Interviewer: A phenylalanine in a loop stands out at this site on the target, a type IV toxin-antitoxin system AbiEi family antitoxin domain-containing protein.

The target sequence is: MPGVAEEILKEVEKLPEGAVIRAKEFLHLGTRDAVDQAIKRLKDRNELMRIYPGAYVRPIKTRFGYRAPAPEKVVEGIAATTAETIVAHGAAAANSLGLTTQVPIKLVYLTSGRTRTFKLGAQVVELKRSSQWKLLPSHRAAGEAVRALDWIGERRAAQALTTLKQTLPESTIQDLIRLRPALPAWMSKSISQALVSHG

The starting minibinder, 75 residues long, is: DEEELAEELYEELEEVVEKFVKIEGESVKVKLRIEEGEDGKYTIFVDIEAKKKDDKYDLVHLLAEAAEKFLKRNQ

The two are predicted to dock like this:
């Protein structure tokens, strides 16, 4: 019936960008077959986009057409539905923290779940399994900063740390300083020079 | 010829950027670069500075689609 697709769309439009949508959430609106057909209609009309089997997101309408939601929002949606911890790694971490204007087309995230890849339009997202302790620092921003610094490298670390000092909360800066014993020597040295030294 | 193919792709992406910047004007600044890697492969980098964060996502979408379409056309 035309009403099932419209009812799904009404509920989906209330969801935040990147929220993951599955057919079983709409079985109060009809049979599984009716819901599956409604989702197919919404997908054909660019009202839904499949990211992997059984999982959908709402595309973003722009003046240039439809696009996938921002990758970090989709990753947040996946984490919310699967109870995984997922954090940005490498270039994505550096971009998120404003340390680079370079925008990665392939994005890597670390997850407590299984390693897997999916596409958001033409962008590729990899969720890469990592050990639990790397994923659950009490201050995730400090961990993100470490992953960004690792990608940026020693040569540019001083400038990156100056930027982070100006943009991150003081509590996050202190957490980063506290992490030094667990970090590579070059990174620990860079942090000391930029965040502890006085000029 | 990988160099020629990479230069053709660069030119197509540059056209996408030019159209996007013409529409958005001063609110977005974009720089494209092409670099040859140690393995002889070419990588095209895009640096985007945008006052509105949606402009960044919109442009990345347009560039990614253009690149995918170009690569399929040249298989």
């Amino acid at each position: 019936m035309p009403g099932v697709a419209e009812e799904i769309l009404k509920e989906v439009e209330k969801l935040p960008e990147g929220a993951v949508i599955r057919a079983k959430e709409f079985l109060h609106l009809g049979t599984r077959d009716a819901v599956d057909q409604a989702i197919k209609r919404l997908k054909d009309r660019n009202e839904l986009m499949r990211i992997y089997p059984g999982a959908y997101v709402r595309p973003i309408k722009t003046r240039f057409g439809y696009r996938a939601p921002a990758p970090e929002k989709v990753v947040e949606g996946i984490a919310a539905t699967t109870a995984e911890t997922i954090v940005a790694h490498g270039a994505a971490a550096a971009n998120s923290l404003g340390l680079t204007t370079q925008v990665p087309i392939k994005l890597v995230y670390l997850t407590s779940g299984r390693t897997r890849t999916f596409k958001l339009g033409a962008q590729v997202v990899e969720l890469k399994r990592s050990s639990q302790w790397k994923l659950l620092p009490s201050h995730r921003a400090a961990g993100e900063a470490v992953r960004a610094l690792d990608w940026i490298g020693e040569r540019r670390a001083a400038q990156a740390l100056t930027t982070l000092k100006q943009t991150l909360p003081e509590s996050t800066i202190q957490d980063l300083i506290r992490l030094r014993p667990a970090l590579p020597a070059w990174m620990s040295k860079s942090i000391s020079q930029a965040l502890v030294s006085h000029g | 010829d990988e160099e020629e193919l990479a230069e053709e792709l660069y030119e197509e992406l540059e056209e996408v950027v030019e159209k996007f910047v013409k529409i958005e004007g001063e609110s977005v600044k974009v720089k494209l670069r092409i670099e040859e890697g140690e393995d002889g492969k070419y990588t095209i980098f895009v640096d985007i500075e945008a006052k509105k964060k949606d402009d960044k996502y919109d442009l990345v979408h347009l560039l990614a689609e253009a690149a995918e379409k170009f690569l399929k056309r040249n298989q």

How much is known about the pair?

Designer: All structures here are computed, and the effects on binding are estimates that no experiment has tested. The starting design has no reliable placement on the target. Each trial alters the best design so far, called the parent.

Interviewer: The first trial is Leu62→Ile, in the binder's second helix. What happens?

Designer: It comes out behind in the prediction. Neither version docks convincingly, so contacts offer no explanation. Isoleucine branches close to the backbone and may suit the helix less well. Leucine stays.

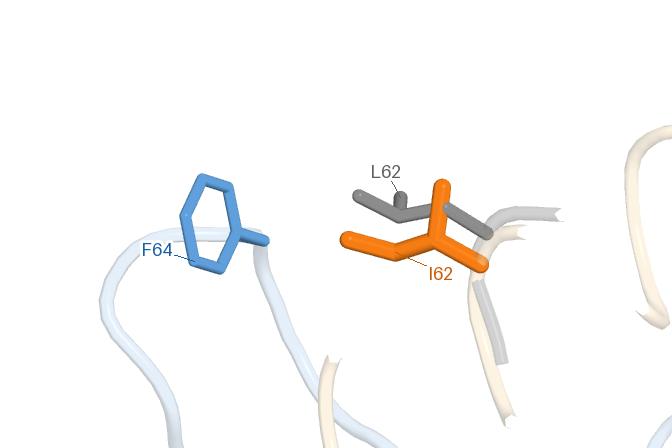
Binder change Leu62→Ile with target Phe64, showing the old side chain in gray, the new one in orange and the target in blue. The close-ups each come from a single predicted structure, whose polar contacts are dashed; the text follows the consensus of the predictions, so the two can differ.

Interviewer: What about Glu24→Ser, in the first helix?

Designer: Predicted affinity is about the same. Trading a negative charge for a small hydroxyl group leaves the placement uncertain, and the parent stands.

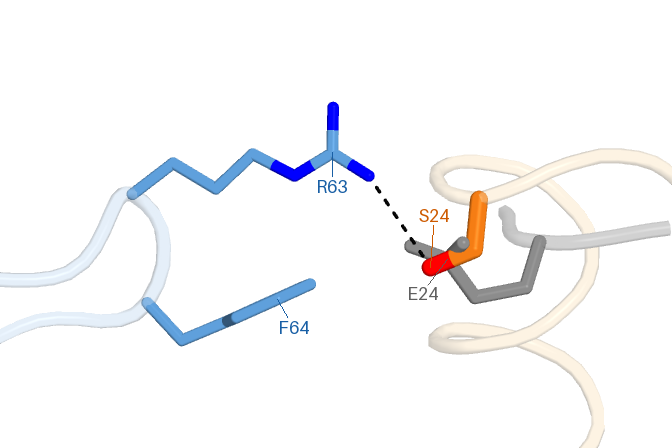
Binder change Glu24→Ser with target Arg63 and Phe64.

Interviewer: And Glu7→Arg, Asp39→Gly, Ala50→Val and Asp54→Glu together?

Designer: They finish roughly level with the parent and are not kept. They lie in the first helix, a loop, the second strand and the second helix respectively, and none of the new residues touches the target consistently.

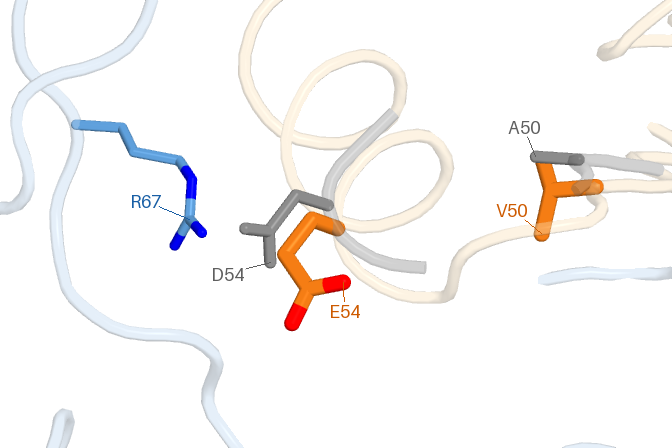
Binder changes Asp54→Glu and Ala50→Val with target Arg67.

Interviewer: How does Glu24→Met fare?

Designer: It is expected neither to help nor to hurt. Methionine rests against target Arg63 and the loop phenylalanine, Phe64. A flexible, nonpolar side chain is a reasonable partner for that ring, but the contact brings no evident advantage, so Glu24 remains.

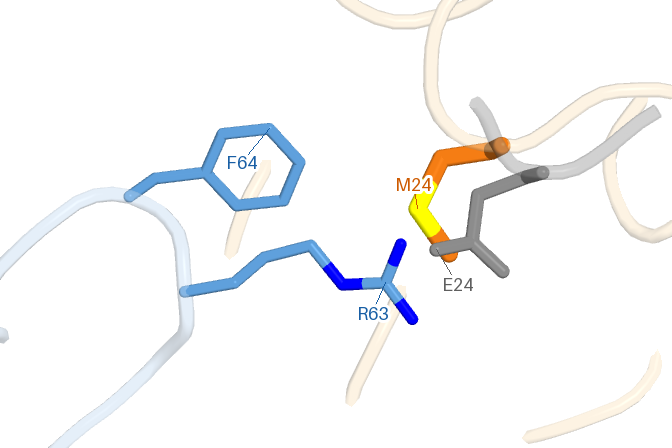
Binder change Glu24→Met with target Arg63 and Phe64.

Interviewer: Lys53→Glu reverses a charge in the second helix. What follows?

Designer: Predicted affinity increases, and this becomes the parent. The binder now has a defined position on the target. However, Glu53 sits near target Glu72, where like charges should repel, so its contacts do not explain the gain.

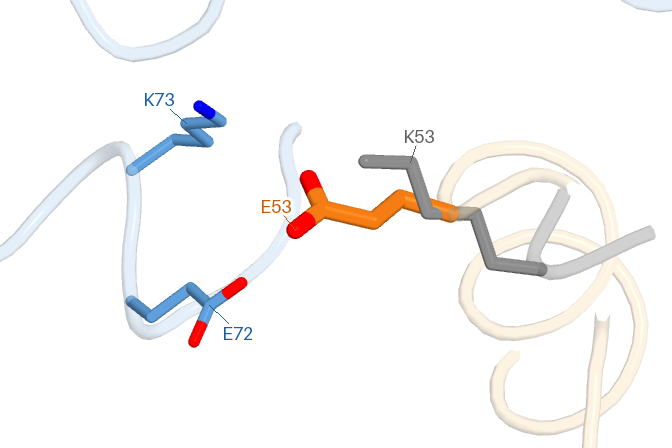
Binder change Lys53→Glu with target Glu72 and Lys73.

Interviewer: What do Ala6→Leu, Ile44→Thr, Phe45→Trp and Glu65→Val do as a group?

Designer: They are predicted to destabilize the complex greatly, and are dropped. In the parent's second strand, Ile44 forms a backbone hydrogen bond with target Leu99, and Phe45 lies over target Gly98. In the helices, Ala6 and Glu65 just graze target Thr101 and Ala122 respectively. The variant has no dependable placement. A polar threonine or bulkier tryptophan might disturb the strand pairing, but no single change can be blamed.

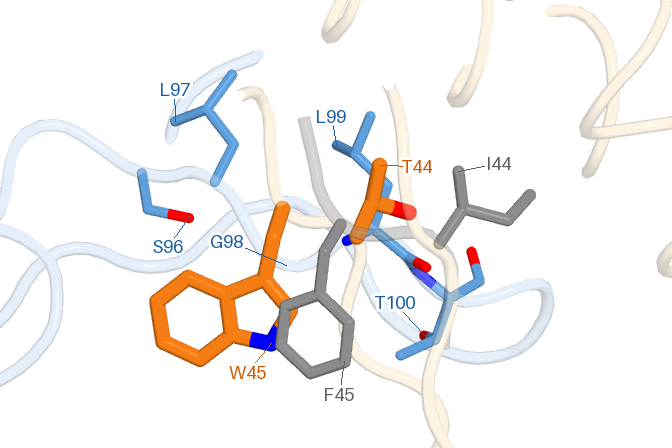
Binder changes Phe45→Trp and Ile44→Thr, overlaid on the parent's pose, with target Leu97, Gly98 and Leu99.

Interviewer: What about His61→Gln, in the second helix?

Designer: It is inferior by the score, so histidine stays. His61 leans against target Arg67, whereas with glutamine the docking becomes uncertain. Rings can stack on arginine's flat charged group, and glutamine may be a poor substitute for that surface.

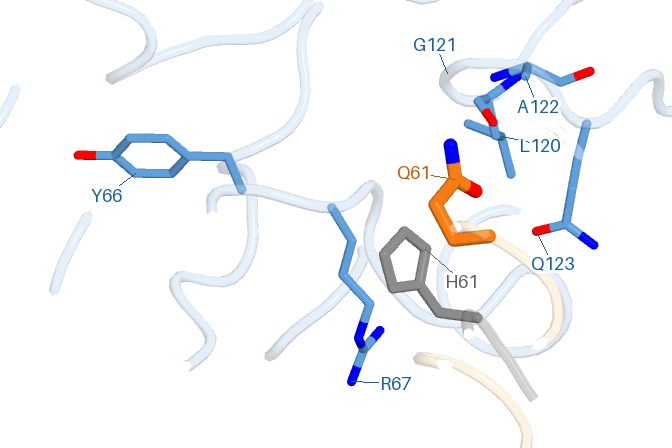
Binder change His61→Gln with target Tyr66, Arg67 and Gly121.

Interviewer: And Leu71→Arg, farther along that helix?

Designer: This change is expected to hurt, and the parent is retained. Leu71 nestles against the target loop at Thr101, Gln102 and Val103. With arginine, the binder finds no clear position. In this parent, a long charged side chain may not make up for leucine's compact packing.

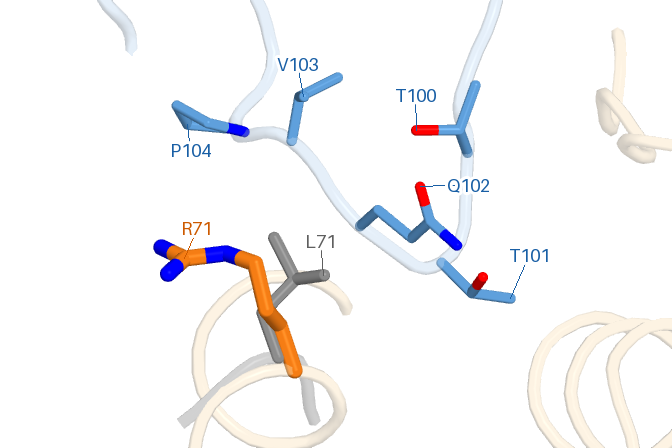
Binder change Leu71→Arg with target Thr101, Gln102 and Val103.

Interviewer: How do Glu2→Ser, Ile48→Gln, Leu62→Tyr and Glu65→Tyr fare together?

Designer: Predicted affinity decreases sharply, so none is kept. In the parent, Glu2 hydrogen-bonds to target Thr101 and Gln102, and Ile48 pairs its backbone with that of target Asn95. Leu62 meets target Phe64, while Glu65 brushes target Ala122. The variant cannot be placed reliably. Serine may be too short for those hydrogen bonds, or tyrosine too large beside Phe64, but the trial cannot separate these possibilities.

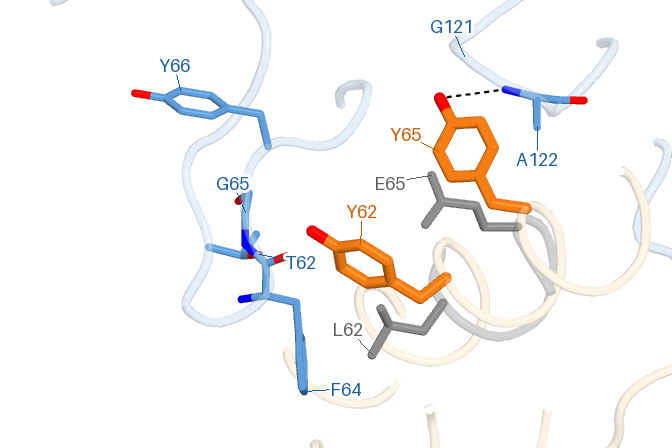
Binder changes Leu62→Tyr and Glu65→Tyr with target Phe64, Tyr66 and Ala122.

Interviewer: What about Thr43→Tyr, Asp55→Leu, Lys56→Asn and Glu68→Trp?

Designer: That set comes out far behind in the prediction and is discarded. The parent's Thr43, on the second strand, fits against target Gly98 and Thr100. From the second helix, Asp55 skims target Arg63, Lys56 hydrogen-bonds to target Asn95, and Glu68 touches target Ala122. No trustworthy arrangement survives the changes. Crowding by the large rings is one possible cause, and asparagine's shorter reach is another.

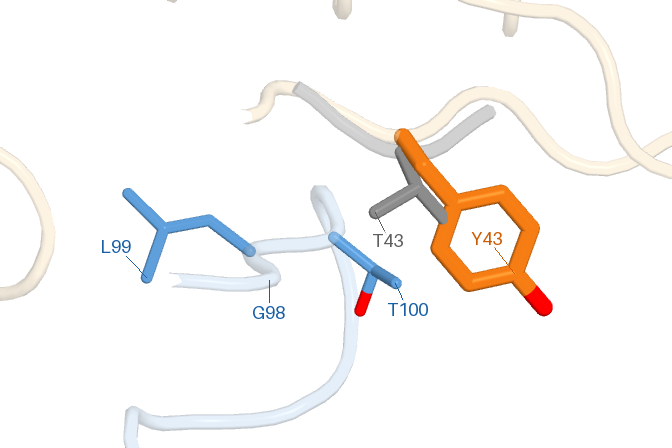
Binder change Thr43→Tyr with target Gly98, Leu99 and Thr100.

Interviewer: What does His61→Tyr do?

Designer: It is predicted to stabilize the complex and is carried forward. Tyrosine keeps histidine's contact with target Arg67 and also reaches target Ala68 and Gly121, although binder Asp58 loses touch with target Phe64. Taken with the glutamine result, this suggests that the position favors a broad aromatic face.

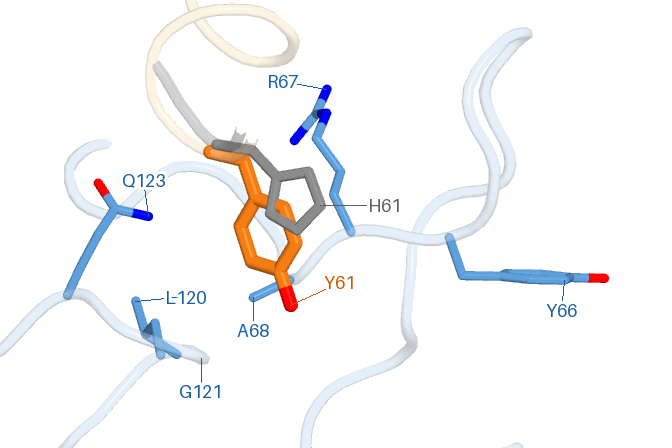
Binder change His61→Tyr with target Arg67, Ala68 and Gly121.

Interviewer: And Ile23→Met, Tyr61→His, Leu62→Lys and Leu71→Lys together?

Designer: They are far inferior by the score, and the parent holds. Its Ile23, in the first helix, contacts target Arg63 and Phe64, with Leu62 also against that ring. Tyr61 covers target Arg67, and Leu71 meets the target loop around Gln102. The variant's docking is unresolved. Histidine already trails tyrosine on its own, and replacing nonpolar leucines with charged lysines may add to the cost.

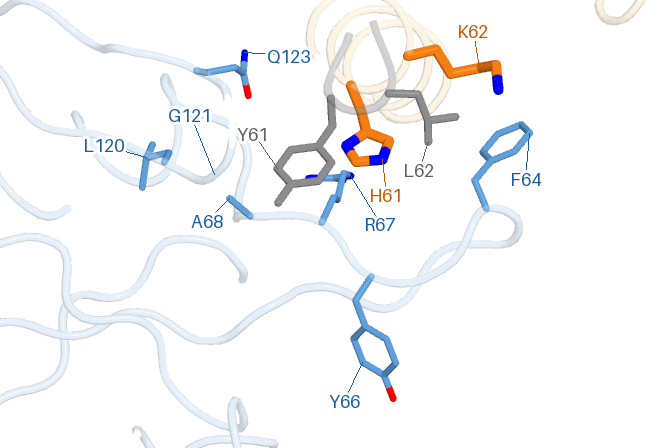
Binder changes Tyr61→His and Leu62→Lys with target Phe64, Arg67 and Ala68.

Interviewer: What happens with Phe20→Val, Ile23→Val, Ala64→Asn and Leu71→Arg?

Designer: The combination comes out far ahead in the prediction and becomes the parent. Both valines, though smaller, preserve the first helix's contact with target Phe64. Binder Asn64 touches target Gln123 as well as Ala122, which alanine already reaches. Arg71 keeps leucine's loop contacts, extends to target Pro104 and hydrogen-bonds to the backbone of target Thr100.

Elsewhere, binder Leu9 gains contact with target Thr100, Val46 meets target Leu97, and Glu65 hydrogen-bonds to the backbone of target Ala122. Binder Lys41 loses contact with target Gln102, and Asp47 loses its hydrogen bond to target Ser96.

Arginine alone is unfavorable in an earlier parent, so its value may depend on the surrounding residues. No one change can take the credit.

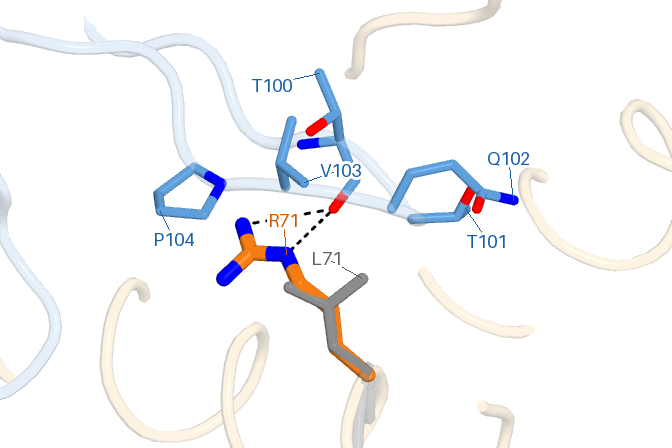
Binder change Leu71→Arg with target Thr100, Thr101, Gln102, Val103 and Pro104.

Interviewer: How about Val23→Ile, Asp54→Glu, Asn64→Ala and Arg71→Lys?

Designer: These are expected to hurt badly, and are not adopted. Ile23 retains target Phe64 but loses Arg63. Asp54, though near the like-charged target Glu17, forms a salt bridge with target Arg67, which Glu54 scarcely reaches. Binder Ala64 keeps target Ala122 and exchanges Gln123 for Ile105. Lys71 touches only target Gln102, without the bond to Thr100.

Binder Asp47 regains its hydrogen bond, but Glu65 loses its own, and Ala67 parts from target Leu99. Keeping a charge while altering its reach or shape may spoil polar contacts, though the individual effects are unknown.

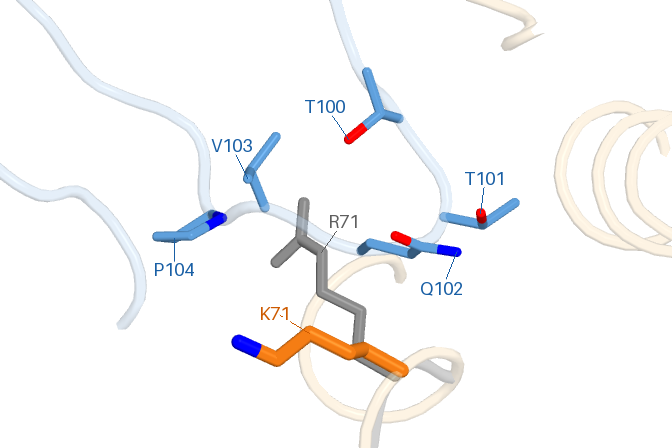
Binder change Arg71→Lys with target Thr100, Gln102 and Pro104.

Interviewer: And Tyr61→Ala?

Designer: Predicted affinity decreases steeply, so tyrosine stays. In this parent its ring lies against target Arg67 and Ala68, and with only a methyl group there the binder has no assured position. This single change supports the inference that the ring helps anchor the helix.

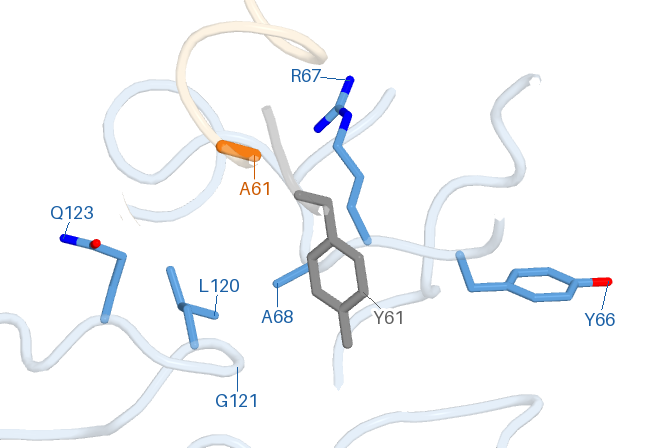
Binder change Tyr61→Ala with target Tyr66, Arg67 and Ala68.

Interviewer: Which design is best overall?

Designer: The one carrying Phe20→Val, Ile23→Val, Lys53→Glu, His61→Tyr, Ala64→Asn and Leu71→Arg. It is far superior to the start by the score, and its interface is predicted with confidence.

Its sequence is: DEEELAEELYEELEEVVEKVVKVEGESVKVKLRIEEGEDGKYTIFVDIEAKKEDDKYDLVYLLNEAAEKFRKRNQ

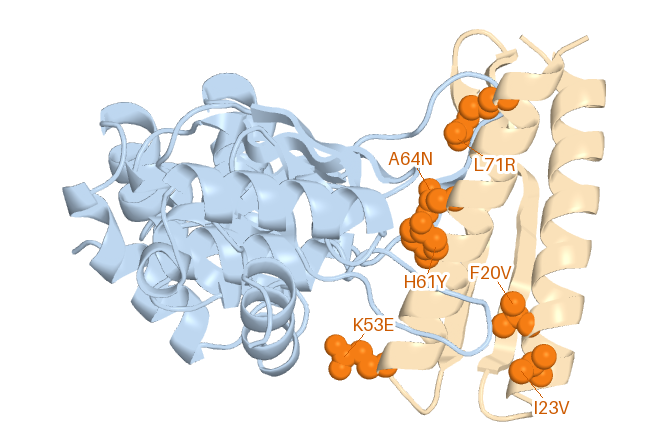
The whole final complex, with the target in pale blue, the binder in pale orange and side chains that differ from the start as orange spheres.

Interviewer: What does this target want from a binder?

Designer: The predictions most clearly favor an aromatic ring at binder position 61, against target Arg67, with tyrosine the best of those tried. They also prefer glutamate to lysine at 53, for reasons the contacts leave open.

The favored design gathers nonpolar Val20, Val23 and Leu62 around target Phe64, and pairs the backbones of Ile44 and Val46 with target Leu99 and Leu97. Acidic side chains meet the target's arginines: Glu24 and Asp55 at Arg63, Asp54 and Asp58 at Arg67. Binder Asn64 and Arg71 reach the target loops around Ala122 and Thr100, and are favored as a set with the two valines.

The predictions argue against removing the ring at 61 or replacing Leu62. More tentatively, since those changes come in groups, they disfavor bulkier rings on the pairing strand and lysine at 71.